Side-chain replacements in a minibinder against an Anaerobutyricum flavodoxin-like protein

The site on this flavodoxin-like domain-containing protein from Anaerobutyricum poses two chemical problems. A largely nonpolar surface between a helix and a sheet must be covered by side chains of matching shape, and the strand beside it offers backbone groups that need hydrogen-bond partners. All structures and effects on binding described here are computed, not measured, and may be mistaken.

Target sequence: MQLLKIYYAYFSPGNTTEKVVSHIASSFQNYPVESINLTDYATRQEDYYFKENELLIIGVPAYGGRVPAPVVDALRHFTGSNTPVVLVATYGNRDIDDTLIELKKNVIDKGFIPVGAASFVCQHTFLKECAEGRLMKKI

Starting minibinder, 73 residues: SYLLLYMIAEAIEKVIFEEGIEPSGVSLELFPVKEDDPEERKKTLKKIRKVAKRIQEYAKKNGLPPAKFEIKN

Modelled complex:
Amino acid sequence: MQLLKIYYAYFSPGNTTEKVVSHIASSFQNYPVESINLTDYATRQEDYYFKENELLIIGVPAYGGRVPAPVVDALRHFTGSNTPVVLVATYGNRDIDDTLIELKKNVIDKGFIPVGAASFVCQHTFLKECAEGRLMKKI
Amino acid sequence: SYLLLYMIAEAIEKVIFEEGIEPSGVSLELFPVKEDDPEERKKTLKKIRKVAKRIQEYAKKNGLPPAKFEIKN
Repeated sequence: MQLLKIYYAYFSPGNTTEKVVSHIASSFQNYPVESINLTDYATRQEDYYFKENELLIIGVPAYGGRVPAPVVDALRHFTGSNTPVVLVATYGNRDIDDTLIELKKNVIDKGFIPVGAASFVCQHTFLKECAEGRLMKKI
Repeated sequence: SYLLLYMIAEAIEKVIFEEGIEPSGVSLELFPVKEDDPEERKKTLKKIRKVAKRIQEYAKKNGLPPAKFEIKN
């Protein structure tokens, strides 16, 4: 089965999750890429339909070891068709909880097939350096 | 597919080395879909294991806990 299009969806008030999933998506060269900004309320109200030859990369920050409620609500509007999905969770200072398990359950219920799940810990100090570290060190 | 799993593993590895991200903890689980070609599966799993090794070496070099990397059946 040939992959035809890549979506990356994110809920990212602090920009770290967006940076991670957009970078993952950019590694898939020569594919059309579309972003879905679930941080935006209006976007969370829109219906999205996905085909079996498309890939969804969805990223969320872990809130108290859980998927943020706005993402759960937005996923009610997502409809997969045996669509492969990569699940991504970002953490400020914790690395283990039920966030990816919860996200996996939610996307399975919507017709997606999880093919990968990844977590990234970006501590508060590293988050500050990640946002400005290249600029600070290169200048 | 087999190729997709490898592409995902490589994409995750690239996040680790991106100067603006550089996480202090990483996990990756891959969920293989049933494949009809056992030789292609074996070849791709070897490539994925090489990626996993590089991710583990990154964690070790940076004094981080061992990166969690699993391939689920």

Initially, Leu5, Met7, Ile8, Ala11, Ile12 and Val15 of the binder's first helix cover a target surface that includes Ile24, Phe28, Val86, Val115 and Phe120. The binder's first strand and flanking loops form backbone hydrogen bonds with target Val115, Ala117, Ser119 and Val121. Each mutant is made from and compared with the current lead, beginning with this design.

V15I/I21Y reduces predicted binding. In the binder's first helix, Ile15 reaches the same target residues as valine, while Tyr21 in the following loop trades target Lys19 for Phe126. Binder Glu18 also loses target His23, suggesting that the added bulk disturbs the fit along the target helix.

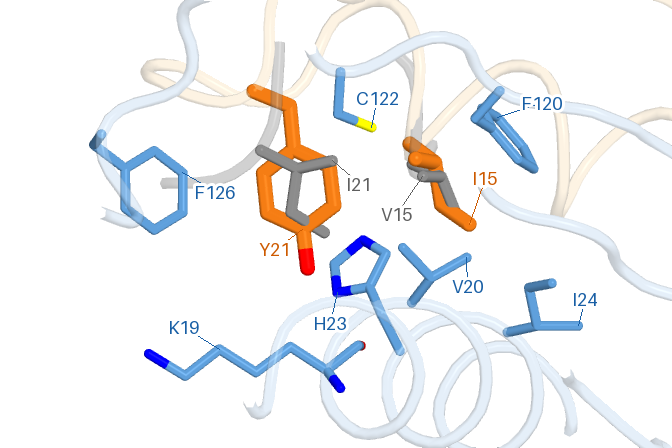
V15I/I21Y near target Val20, His23, Phe120 and Phe126, with old side chains gray, new ones orange and target residues blue. These views use one predicted model apiece and draw its polar contacts as dashes; the description keeps to bonds found in a majority of the models.

L5P/G20S is computed to be unfavorable. Proline gives up the contact of binder Leu5 with target Val115 and, lacking an amide hydrogen, may unsettle the helix. Binder loop position 20 remains peripheral, and binder Phe31 loses target Lys104.

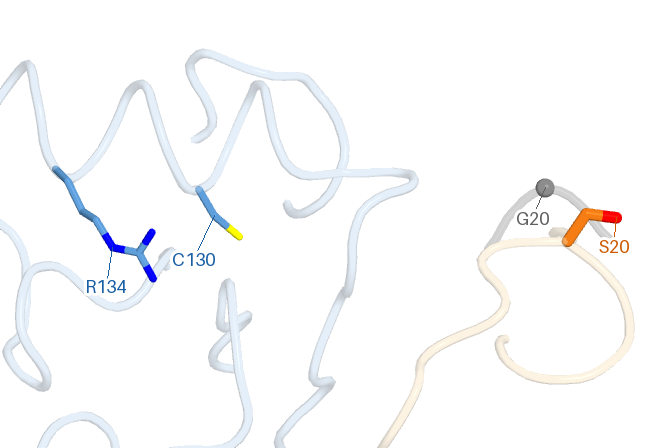
G20S with target Cys130 and Arg134.

V15L/E19F gives a predicted gain and becomes the current lead. Binder Leu15 retains target His23, Ile24 and Phe120, and Phe19 lies against His23, whereas glutamate had no lasting partner. Binder positions 15 and 21 both lose target Val20 in this model. Leucine's greater helix propensity and the new aromatic contact could each outweigh that cost.

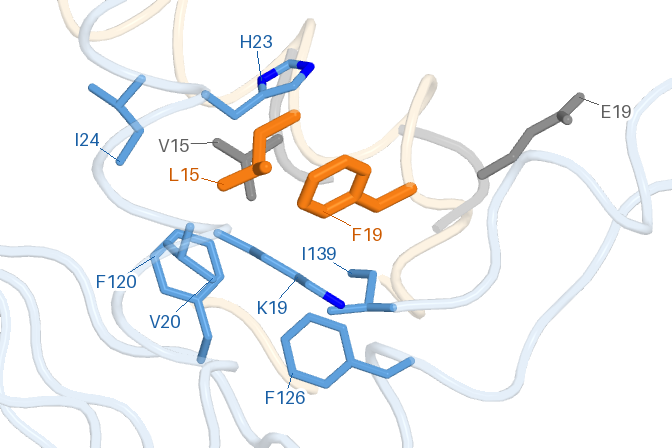
V15L/E19F with target Lys19, Val20, His23, Ile24 and Phe120.

Predicted affinity is higher for E18D/G25N, and both replacements are carried forward. Binder Asp18 keeps the hydrogen bond to target His23 with a shorter, less flexible side chain. In the binder loop, Asn25 preserves glycine's backbone bond to target Val121 and now also rests against that residue. Either change could be responsible.

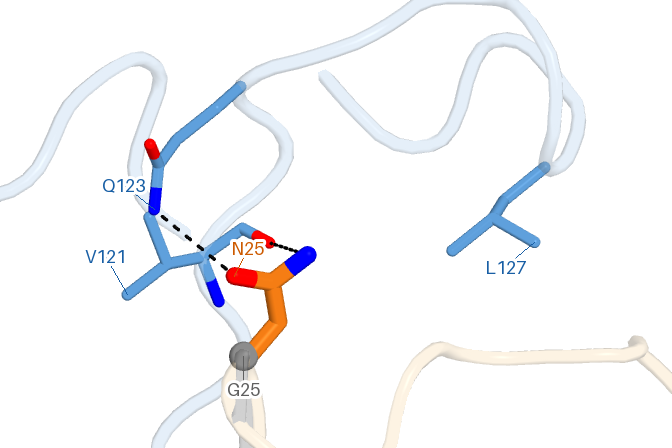
G25N with target Val121, Gln123 and Leu127.

D18E/F19Q/V26I/A59N produces a large predicted loss. Binder Glu18 no longer bonds to target His23, Gln19 lacks phenylalanine's contact with target Lys19, and Leu15 loses target Val20, which it had regained in the current lead. Binder Ile26 still meets target Phe120 and Asn59 is off the interface, so a looser hold on the target helix is a plausible cause.

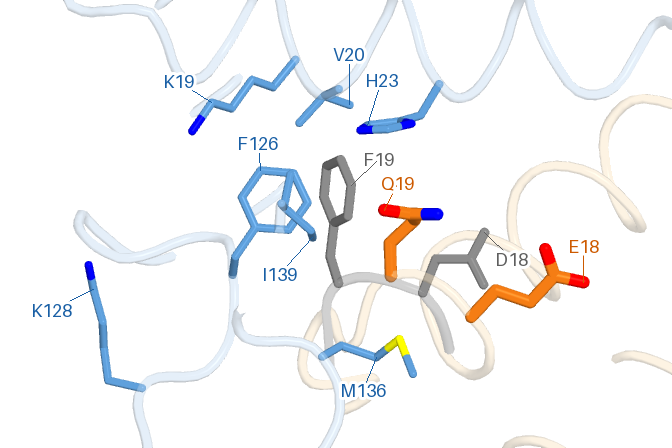
D18E/F19Q with target Lys19, Val20 and His23.

With I12F/L15Q/F19Y/E22I, predicted binding is reduced. Binder position 12 shifts from target Ile24 to Ala118 and Phe120, and Gln15 gains a hydrogen bond to target His23 but also leaves Ile24, as does binder Ala11. Uncovering this nonpolar residue may cost more than the bond returns. Binder Tyr19 loses target Lys19, while binder Ile22 has no partner.

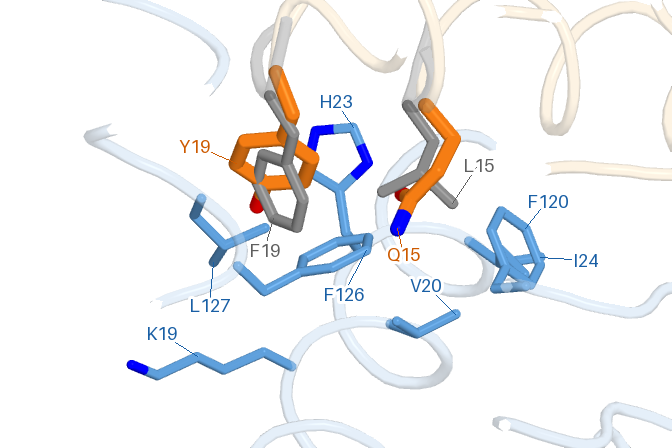
L15Q/F19Y with target Lys19, His23, Ile24 and Phe120.

L4Q/I8Q/L15A/L30Q is computed to be strongly unfavorable. The binder cannot be placed reliably, so its new contacts are unknown. In the current lead, Leu4 and Ile8 cover a target patch including Leu55, Val86 and Val115, Leu15 lies between target Ile24 and Phe120, and Leu30 is marginal. Making these side chains polar or small probably removes much of the hydrophobic burial.

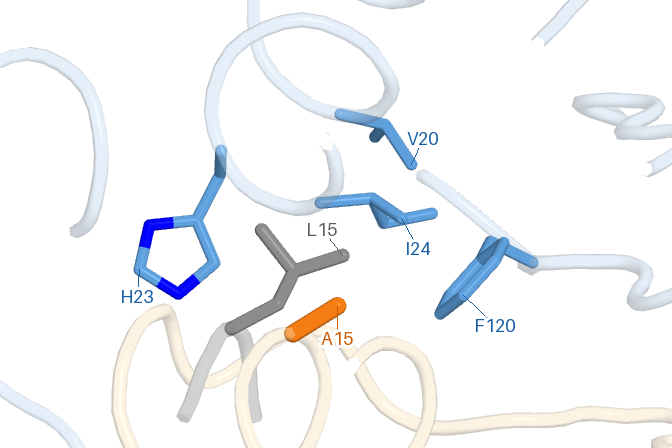
L15A with target Val20, His23, Ile24 and Phe120.

Predicted affinity is much lower for I8V/A11R/I12L/L15K. The shorter binder Val8 loses target Val115, although Leu12 keeps target Ile24. Binder Arg11 hydrogen-bonds to the backbone of target Ser27, and Lys15 bonds to target His23 as binder Asp18 loses that bond. These new polar contacts may not repay the cost of desolvating charges on a nonpolar surface.

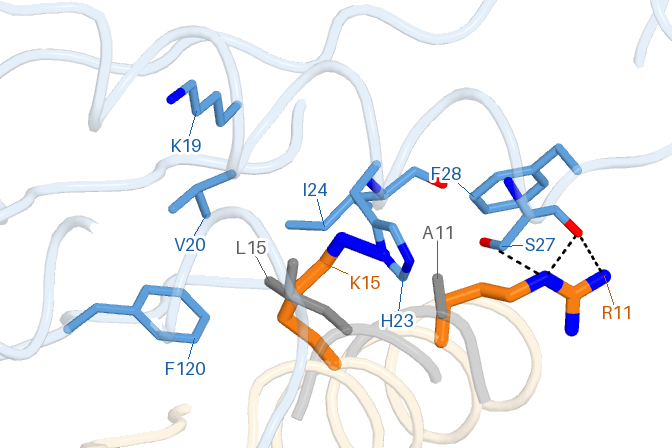
A11R/L15K with target His23, Ile24, Ser27 and Phe28.

F17M/D18E/F19E/N25K leaves predicted binding essentially unchanged and is not retained. Binder Met17 has no partner, Glu18 keeps the bond to target His23 this time, and Glu19 holds His23 but loses target Lys19. Binder Lys25 adds a hydrogen bond to target Gln123, which may compensate. An aromatic residue at binder position 19 is thus dispensable in this combination.

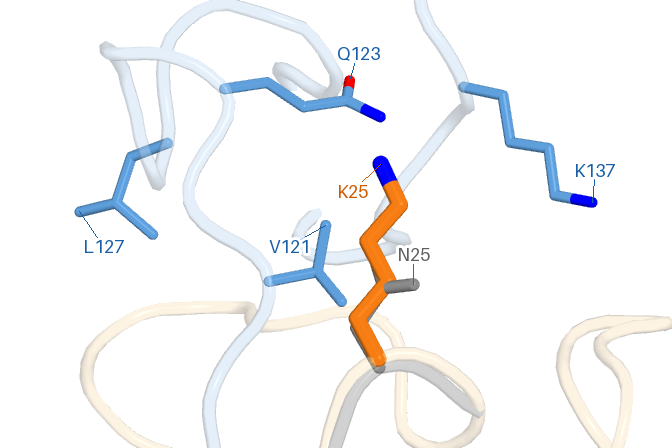
N25K with target Val121, Gln123 and Leu127.

E40L/K43E is computed to be neutral, and the current lead stands. Both positions lie in the binder's second helix, and neither engages the target before or after replacement.

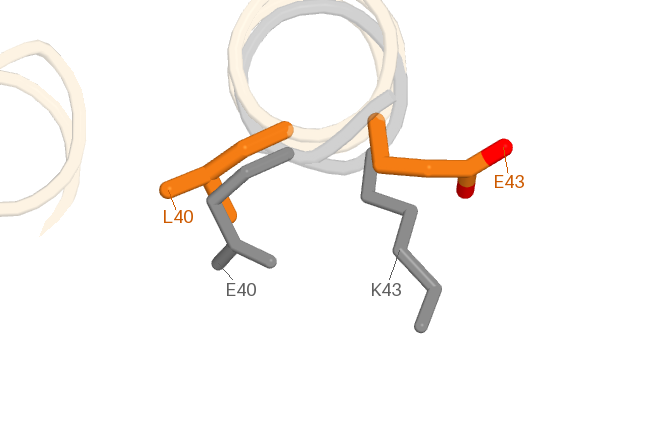
E40L/K43E, with no target residue near enough to draw.

Predicted affinity is about the same for F17M/P38E. Binder Met17 only grazes target Met136, and Glu38 in the second helix is off the interface. Binder Phe19 exchanges target Lys19 for Cys130, and Leu15 loses target Val20, with no evident net effect.

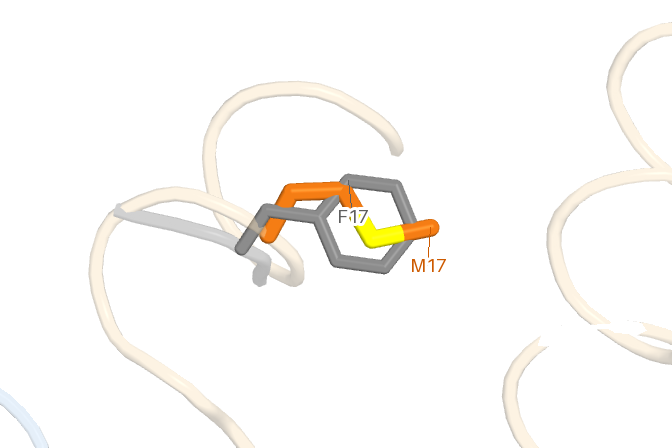
F17M, with no target residue in drawing range.

S1V/K14Y/F19Y/N25D greatly reduces predicted binding. Binder Val1 settles against target Met1 and Tyr14 adds target Ser27, while Tyr19 and Asp25 keep their predecessors' partners. However, binder Leu4 loses target Phe28, and Asp18 fits less closely against target His23. These modest shifts do not readily explain so large a loss.

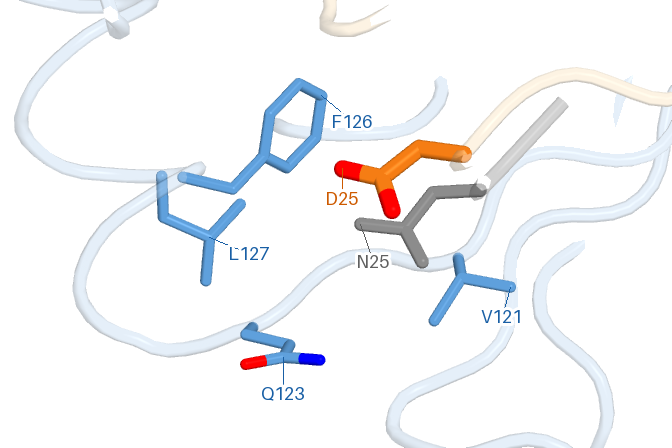
N25D with target Val121, Gln123, Phe126 and Leu127.

I21F/N25T/F31I/V33Y yields neither a clear predicted gain nor a loss. In the binder's loops, Phe21 adds target Cys122, Phe126 and Leu127, Tyr33 adds target Pro84 and Ile113, and Thr25 keeps target Val121. The smaller Ile31 gives up target Gly116 and Ala117, while binder Ile8 and Leu28 lose target Val115 and Ala118, respectively. Gains at the rim may simply offset these central losses.

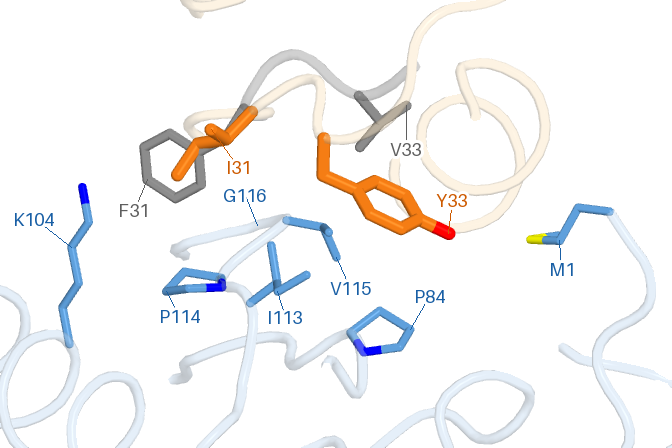
F31I/V33Y with target Pro84, Ile113, Pro114 and Val115.

A large predicted loss follows L4V/I21L/N25V/E29L. Binder Val4 keeps target Leu55 but no longer reaches Phe28, Pro84 or Val115. Binder Leu21 adds target Phe126, and positions 25 and 29 keep their backbone bonds, but Ile8 loses target Val115 and Asp18 its bond to target His23. The pattern suggests that both ends of the first helix are less well seated.

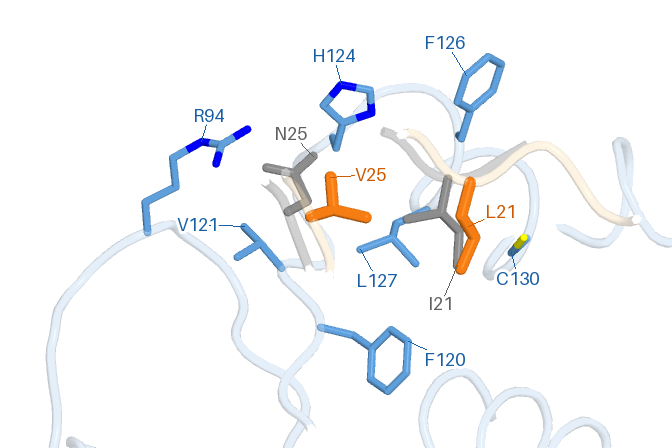
I21L/N25V with target Phe120, Val121 and Phe126.

For K43E/K50E, predicted binding is unchanged. Both charge reversals are in the binder's second helix, away from the target, and the accompanying loss of contact between binder Val33 and target Val115 has no apparent cost.

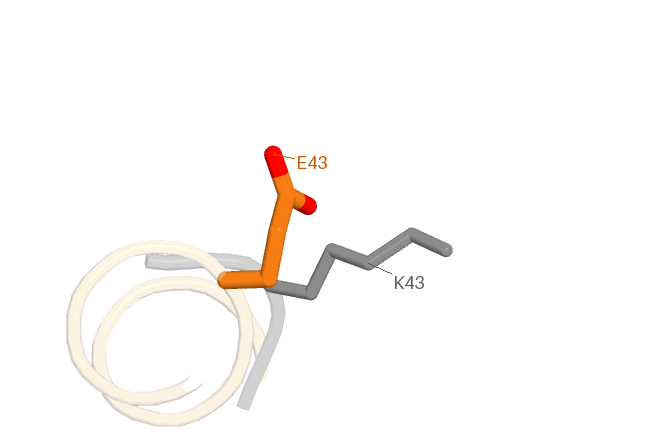
K43E, with no target residue close enough to show.

S24G/T44S/I71L/K72H improves predicted binding and becomes the current lead. The replacements lie in the loop before the binder's first strand, its second helix, its second strand and its terminal loop. None of these positions holds a lasting contact with the target in either design, so the contacts do not explain the gain.

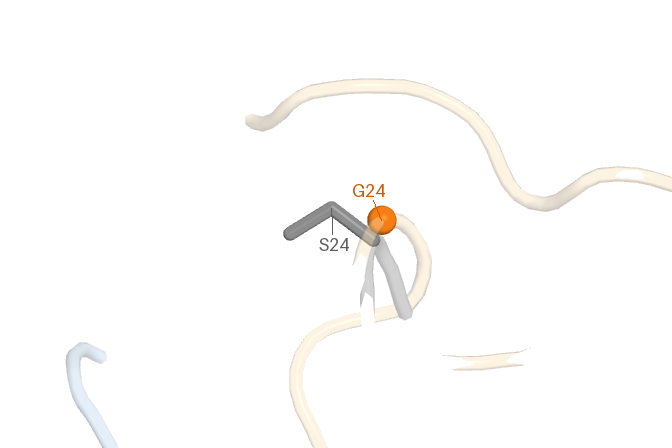
S24G, with no target residue near enough to appear.

D18Y/F19E/S27Q/Y58V is computed to be unfavorable. Binder Tyr18 touches target His23 without aspartate's hydrogen bond, and Glu19 makes only glancing contact where phenylalanine met target Lys19, His23 and Cys130. Binder Gln27 keeps its backbone bond to target Ser119 and Val58 is off the interface, which suggests that the loss arises around His23.

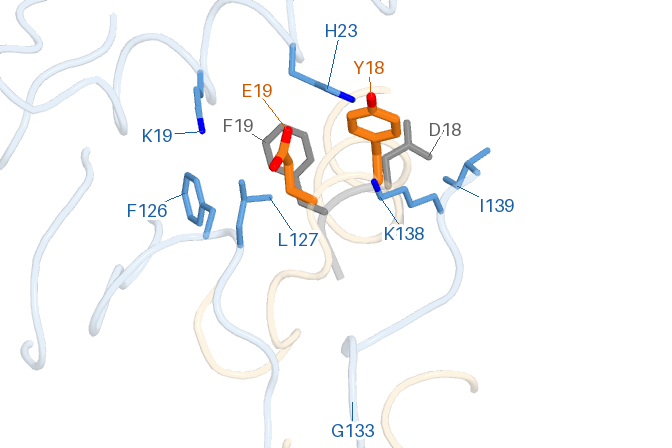
D18Y/F19E with target Lys19, His23 and Phe126.

L5W/F19L has much lower predicted affinity. Despite its size, binder Trp5 only brushes target Val115, against which leucine rested, and binder Val33 loses Val115 as Leu4 gains it. Binder Leu19 retains target Lys19 and His23 but not Cys130. A poorly fitting indole, leucine's shorter reach or both may be responsible.

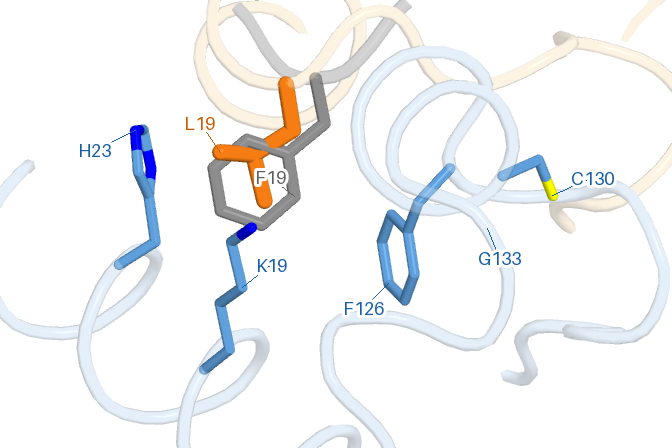
F19L with target Lys19, His23 and Cys130.

G20E/E29D leaves predicted binding about the same and is not retained. Binder Glu20 finds no partner, and Asp29 keeps the hydrogen bond to target Ala117, as expected for a bond made by the backbone. Binder Leu15 again loses target Val20 without evident penalty.

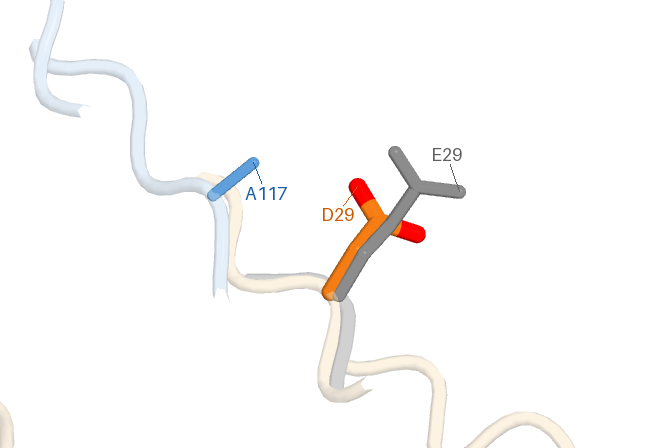
E29D with target Ala117.

The best design overall is V15L/E18D/E19F/S24G/G25N/T44S/I71L/K72H. Its predicted binding is greatly improved over the start, and its interface is modelled with confidence.

Final sequence: SYLLLYMIAEAIEKLIFDFGIEPGNVSLELFPVKEDDPEERKKSLKKIRKVAKRIQEYAKKNGLPPAKFELHN

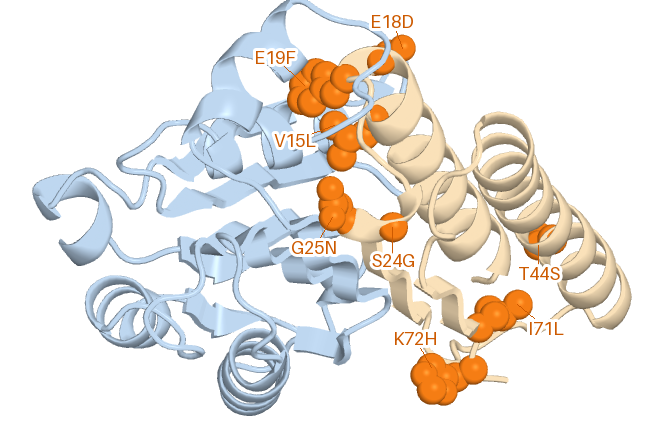
The final complex, with the target pale blue, the binder pale orange and side chains that differ from the start as orange spheres.

The predictions favor a binder helix with a closely fitted nonpolar face. Binder Leu4, Leu5, Met7 and Ile8 cover target Phe28, Tyr31, Leu55, Pro84, Val86 and Val115. Binder Ala11, Ile12 and Leu15 surround target Ile24, with Leu15 also reaching target Phe120. Near target His23, the favored arrangement is a hydrogen-bonding Asp18 and an aromatic Phe19, although glutamates at both positions are tolerated in one combination.

Along the target strand, the predictions favor backbone pairing through binder positions 25, 27, 29 and 31, where some side-chain variation is tolerated. Asn25 rests against target Val121, and binder Ile21, Val26, Leu28, Phe31 and Val33 supply nonpolar cover. Combinations that put polar, charged or smaller residues on the helix's nonpolar face, or proline or tryptophan at position 5, are best avoided, while the charge changes tried at positions 38, 40, 43 and 50 matter little. Because every mutant carries several replacements, these preferences for individual positions remain inferences.